# Mutating a nanobody against a bacterial MmcQ/YjbR protein

The starting design is a 126-residue nanobody that sits on strands and neighboring loops of its target, a bacterial DNA-binding protein of the MmcQ/YjbR family. The structures here are modeled, so every effect on binding is a prediction rather than a measurement.

Target sequence: MTINELRILCLSLPGTHEKLTWGDGEHDGDVTFRVKDRIYLITGPDGGRASIRTSIDQQAELMDAFPDAFSSAPYVGRFGWVSVKLDLLDPELIRGVIEGAWRRTAPKAIVAEFDAARR

Starting nanobody: QVQLQESGGGLVAAGGSLRLSCAASGNISRLNAMGWYRQAPGKERELVASILGNKGTDYADSVKGRFTISRDNAKNTVYLAMASLKPEDTAVYYCAADTDRGAPYLYNDAEAIKYWGQGTQVTVSS

Structure prediction before any mutation:
Amino acid sequence: MTINELRILCLSLPGTHEKLTWGDGEHDGDVTFRVKDRIYLITGPDGGRASIRTSIDQQAELMDAFPDAFSSAPYVGRFGWVSVKLDLLDPELIRGVIEGAWRRTAPKAIVAEFDAARR
Amino acid sequence: QVQLQESGGGLVAAGGSLRLSCAASGNISRLNAMGWYRQAPGKERELVASILGNKGTDYADSVKGRFTISRDNAKNTVYLAMASLKPEDTAVYYCAADTDRGAPYLYNDAEAIKYWGQGTQVTVSS
Repeated sequence: MTINELRILCLSLPGTHEKLTWGDGEHDGDVTFRVKDRIYLITGPDGGRASIRTSIDQQAELMDAFPDAFSSAPYVGRFGWVSVKLDLLDPELIRGVIEGAWRRTAPKAIVAEFDAARR
Repeated sequence: QVQLQESGGGLVAAGGSLRLSCAASGNISRLNAMGWYRQAPGKERELVASILGNKGTDYADSVKGRFTISRDNAKNTVYLAMASLKPEDTAVYYCAADTDRGAPYLYNDAEAIKYWGQGTQVTVSS
């Protein structure tokens, strides 16, 4: 999955917006994807990796199944975040992880509206 | 253990400026991210600004361009310079920090934040 495909996917999820974050005037910082200003995905400046919010159980499963692609995310890994190499995995697997991150982060009402609209 | 102490709040007219300070003491070598929250009456605390390390900053959209967060490691102090103040900025401002945590959790889980200051009142009159 490319960084542009990742961006398009995140912005397709209700309530998601992107924000350039932690720039210092000399560096652009990281692009974050948020719903209700809560962060569920962070991309670095190189665009080859993303940090994605999962559960503790899902993090363990992904790292066991795909140890070359998933690792514990910096600083927030103990809360179930993963770091992923975007080009090493089937795009459908990454889509599922990203949607899961959004579902975990978004208000339940927004998730329920999304699910109802897809029936 | 970490102690955080805010100062610099007060009453100011709309359009005015204030500078908040947050002095950190105790076992501060493990602080990774710091931030400023505010709480208006009847509202939840909201993140206003965060700083990662010495350099990386982020701001709530409502304060971007008007507020500046900075950090002085020699004094173990974080600052919030507030300009072009509006009545909507009226709130108690809290300094927040945690050891072994990154800046993203400041957005997602204020209840998990380990260290808070006592708060300093900012009141902006119309």

Residues are numbered sequentially along each chain, not by an antibody scheme.

The nanobody's CDR2 runs along the target's K19 to D24. Its T57 pairs backbone to backbone with target W22 and G23, while D58 forms salt bridges with target K19 and R34. From CDR3, P104 rests against target I42 and V76, and Y107 against W22, R34 and I39. Each variant is built on, and compared with, the best design so far, called the baseline.

## T99D

What does an aspartate at CDR3 position 99 do?

Prediction: Affinity is lower, so the baseline stays. T99 has no steady contact with the target, yet the variant cannot be placed reliably. The contacts do not explain why.

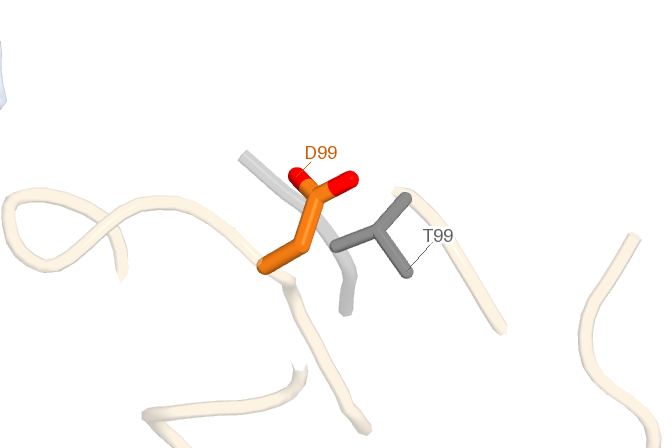
T99D, with no target residue near enough to draw; close-ups show old side chains in gray, new ones in orange and target residues in blue. In every panel, a dashed line is a polar contact in that particular model; only those that persist from model to model count as bonds in the text.

## K55E/D58L

How does CDR2 respond to a reversed charge at 55 and a leucine at 58?

Prediction: Affinity falls, and neither mutation is kept. The model no longer settles on a pose. Leucine cannot replace D58's salt bridges to target K19 and R34, and E55 would put an acid where K55 lies against the target's acidic D24. Either could be responsible.

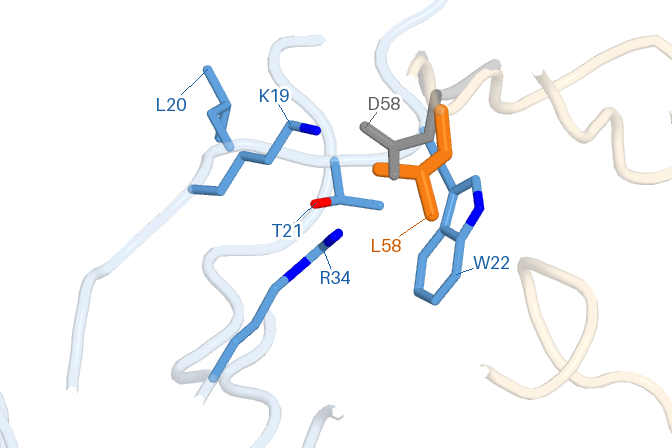
D58L, with the variant overlaid on the earlier pose, beside target K19, L20, T21, W22 and R34.

## D100I/A103G

What if CDR3 trades an aspartate for isoleucine and an alanine for glycine?

Prediction: Affinity is higher, and this becomes the baseline. D100 only grazes target Y75 and R78, whereas I100 packs against R78 and F79. G103 gives up most of alanine's contact with target W22, and the nanobody's T57 loses its backbone bond to G23. A nonpolar side chain beside the F79 ring plausibly helps, though the two mutations are not tested separately.

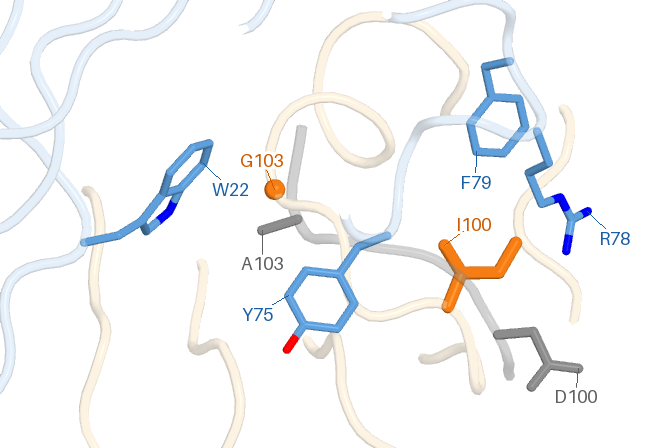
D100I/A103G with target W22, Y75, R78 and F79.

## Y105F/Y107K

What happens when two CDR3 tyrosines become phenylalanine and lysine?

Prediction: Affinity is much lower, and the pair is dropped. Y105 lies against target F79, and Y107 against W22, R34 and I39, but the variant has no dependable pose. Phenylalanine removes only a hydroxyl, while lysine removes a ring and brings positive charge near R34. That makes Y107K the likelier cause, without proving it.

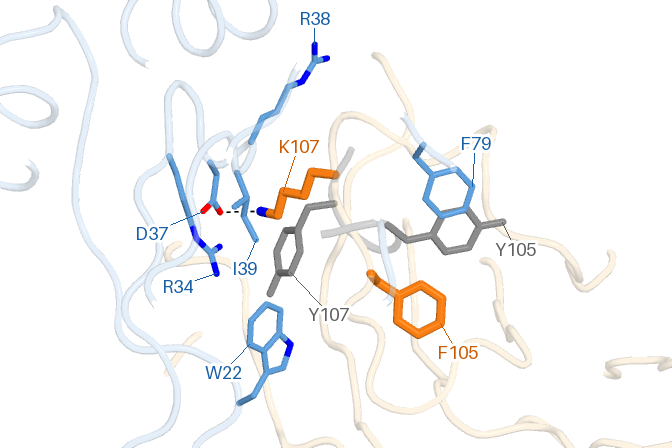
Y105F/Y107K among target W22, R34, D37, R38, I39 and F79.

## P104G

How does glycine compare with proline at CDR3 position 104?

Prediction: Affinity drops sharply, so proline stays. In the baseline, P104 nestles among target W22, I39, I42, V76 and W81. Glycine offers this hydrophobic patch no side chain and makes the loop more flexible, which may be why no clear pose emerges.

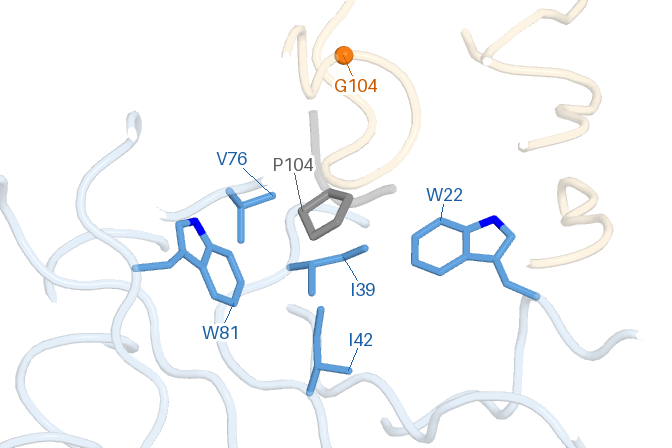
P104G, with the variant overlaid on the earlier pose, near target W22, I39, I42, V76 and W81.

## R101G/Y105L

What follows from smaller residues at CDR3 positions 101 and 105?

Prediction: Affinity rises, and both mutations carry forward. R101 packs against target Y75, which G101 merely brushes. L105 gives up the tyrosine's contact with F79 and makes no lasting one of its own.

The pose also shifts. The nanobody gains backbone hydrogen bonds from T57 to target T21 and from I100 to R78, and P104 now meets F79. Meanwhile S50 and L52 let go of target W22, and K55 leaves D24. The benefit probably comes from this reseating, and cannot be assigned to either mutation alone.

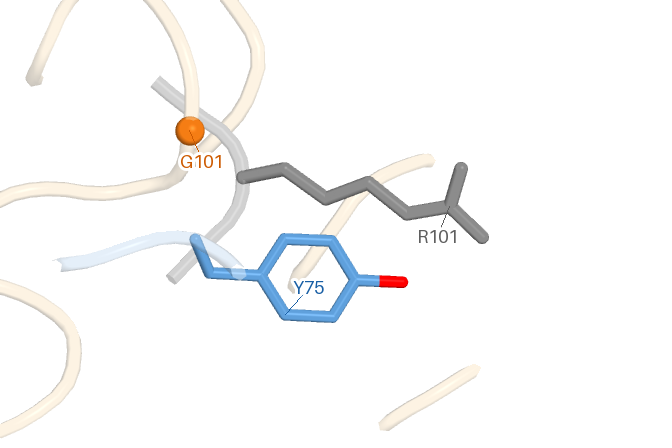
R101G beside target Y75.

## L52V

What does shortening CDR2's leucine to valine do?

Prediction: Affinity is higher, making this the new baseline. L52 leans on target Y75, while V52 has no steady target contact. The nanobody's K55 now packs against target W22 and Y75 and forms a salt bridge with D30. The smaller side chain seems to make room for the lysine.

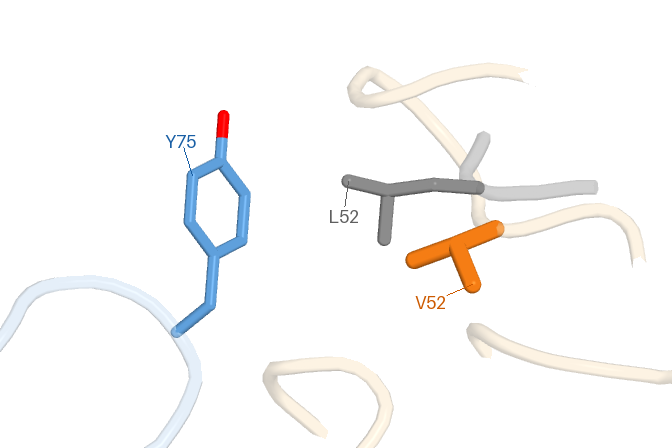
L52V beside target Y75.

## Y59W

How does a larger ring fare at CDR2 position 59?

Prediction: Affinity is far lower, and tyrosine is retained. The backbone hydrogen bond from position 59 to target K19 survives, but K55 loses its hold on target W22, Y75 and D30. The damage appears indirect, perhaps because tryptophan changes how CDR2 sits.

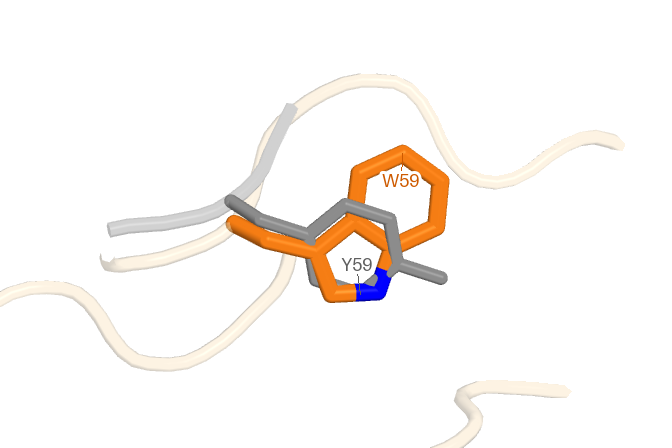
Y59W, with no target residue near enough to draw.

## K55A/Y59K

What about alanine at 55 together with lysine at 59 in CDR2?

Prediction: The pair lowers affinity and is set aside. A55 only skims target G23 and D24, without lysine's packing on W22 and Y75 or its salt bridge to D30. K59 keeps the backbone bond to target K19. The lost contacts point to position 55, although Y59K may contribute.

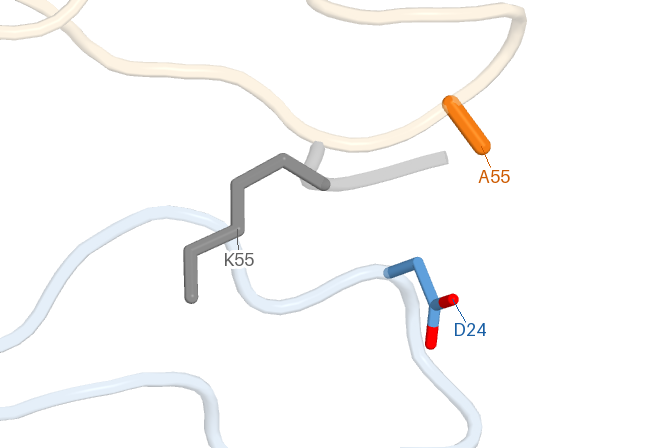
K55A near target D24, with the earlier binder overlaid on the new pose.

## D58T/P104F

What do threonine in CDR2 and phenylalanine in CDR3 do together?

Prediction: Affinity falls steeply, leaving the baseline unchanged. The variant's placement is uncertain. D58 pairs with target K19 and R34 and hydrogen-bonds to T21; threonine can hydrogen-bond but has no charge. Phenylalanine also replaces the compact proline against target F79, so there are two plausible causes.

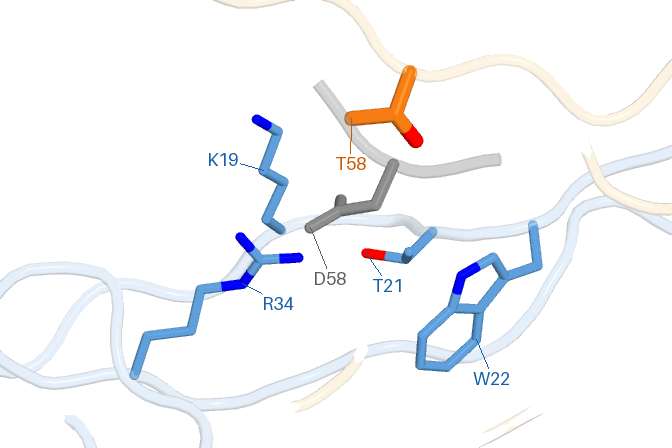
D58T with target K19, T21, W22 and R34.

## P104R

What is the effect of arginine at CDR3 position 104?

Prediction: Affinity is much lower, and the mutation is discarded. P104's contact with target F79 gives way to an unresolved pose. Since both tiny glycine and long, charged arginine fare badly here, proline's fit and its restraint on the backbone probably matter.

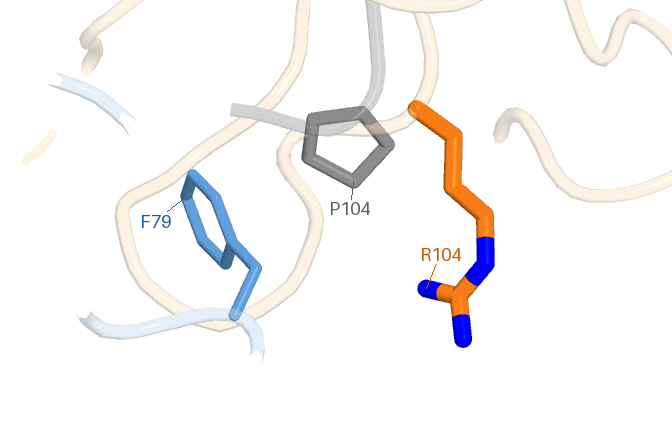
P104R beside target F79.

## Y107E

How does glutamate compare with tyrosine at CDR3 position 107?

Prediction: A large loss of affinity keeps tyrosine in place. Y107 pairs its backbone with target I39 and packs against R53, V76, F79 and W81. E107 touches and hydrogen-bonds to W81 but loses the rest. This largely hydrophobic site appears to suit a ring better than a charge, which also fits the variant containing Y107K.

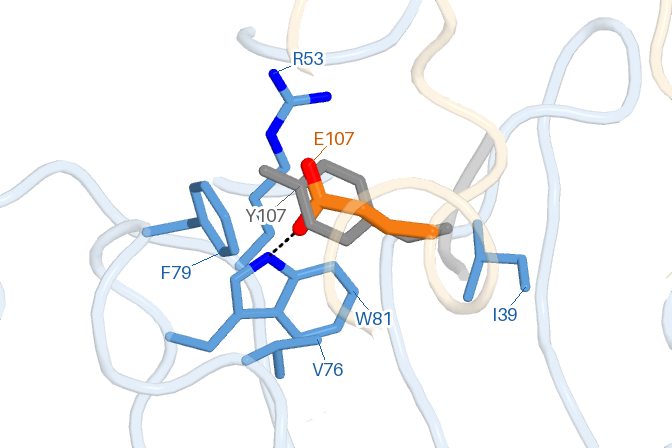
Y107E among target I39, R53, V76, F79 and W81.

## T57W

What happens with tryptophan at CDR2 position 57?

Prediction: Affinity is lower, so threonine remains. W57 keeps the backbone pairing with target W22 but swaps the hydrogen bond to T21 for packing. The nanobody's Y59 and K64 now reach W22, while K55 moves from target W22, Y75 and D30 to D24. The new contacts apparently do not make up for those lost.

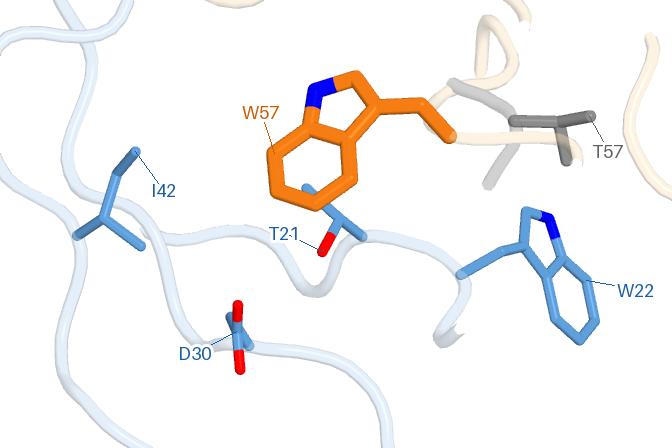
T57W with target T21, W22, D30 and I42.

## R30E/P104F

What does a charge reversal in CDR1 do alongside phenylalanine at 104?

Prediction: Affinity is far lower, and neither mutation is adopted. No reliable pose is found. The nanobody's R30 has no steady target contact, while P104 rests on target F79. The other proline replacements cast suspicion on P104F, but T99D shows that residues without steady contacts can matter too.

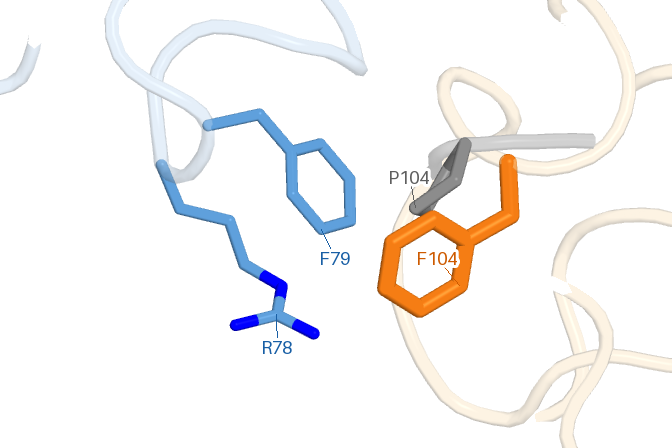
P104F beside target R78 and F79.

## D58W

How does tryptophan fare at CDR2 position 58?

Prediction: Affinity drops greatly, and the baseline stands. The model cannot place this variant with confidence. Tryptophan adds bulk and removes the carboxylate that engages target K19, R34 and T21. With the leucine and threonine variants, this suggests that the negative charge matters.

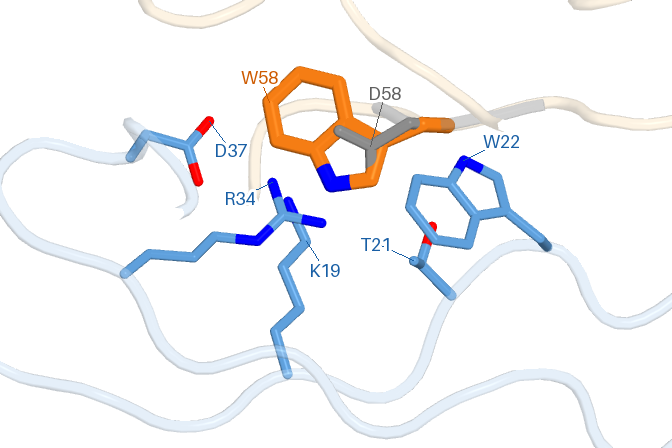
D58W, with the variant overlaid on the earlier pose, near target K19, T21, W22, R34 and D37.

## The final design

The best design carries L52V/D100I/R101G/A103G/Y105L. Its predicted affinity is far higher than the starting design's, and its interface is modeled with confidence.

Final nanobody: QVQLQESGGGLVAAGGSLRLSCAASGNISRLNAMGWYRQAPGKERELVASIVGNKGTDYADSVKGRFTISRDNAKNTVYLAMASLKPEDTAVYYCAADTIGGGPLLYNDAEAIKYWGQGTQVTVSS

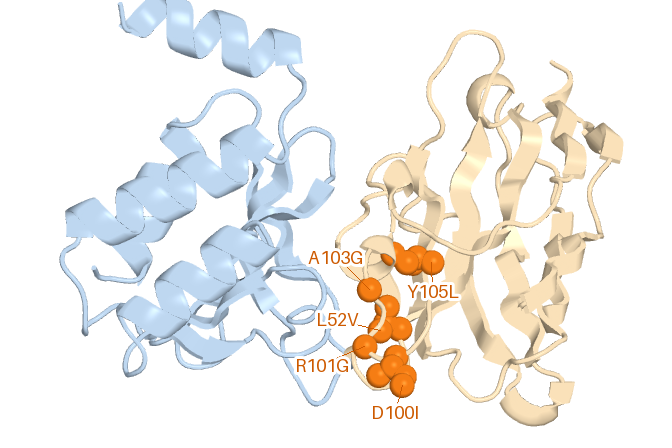
The final complex, with the target in pale blue, the nanobody in pale orange and side chains that differ from the start as orange spheres.

## What this target wants

In CDR2, the predictions favor aspartate at 58, facing the target's basic K19 and R34, with framework D61 also pairing with K19. T57 and Y59 hold target T21, W22 and K19 through backbone hydrogen bonds. Lysine suits position 55, where it reaches target W22, Y75 and D30, apparently helped by the smaller valine at 52.

In CDR3, they favor proline at 104 against target F79 and tyrosine at 107 against R53, V76, F79 and W81. In the final model, L106 also covers target W22, Y75 and V76, N108 bonds to the backbone of D37, and D109 pairs with R38 and R53, though these positions are never varied. Isoleucine at 100, glycines at 101 and 103, and leucine at 105 are supported only in the pairs tested.

The predictions argue against removing the acid at 58, replacing P104, putting a charge at 107, aspartate at 99, and tryptophan at 57 or 59, where it pulls K55 away from its target partners.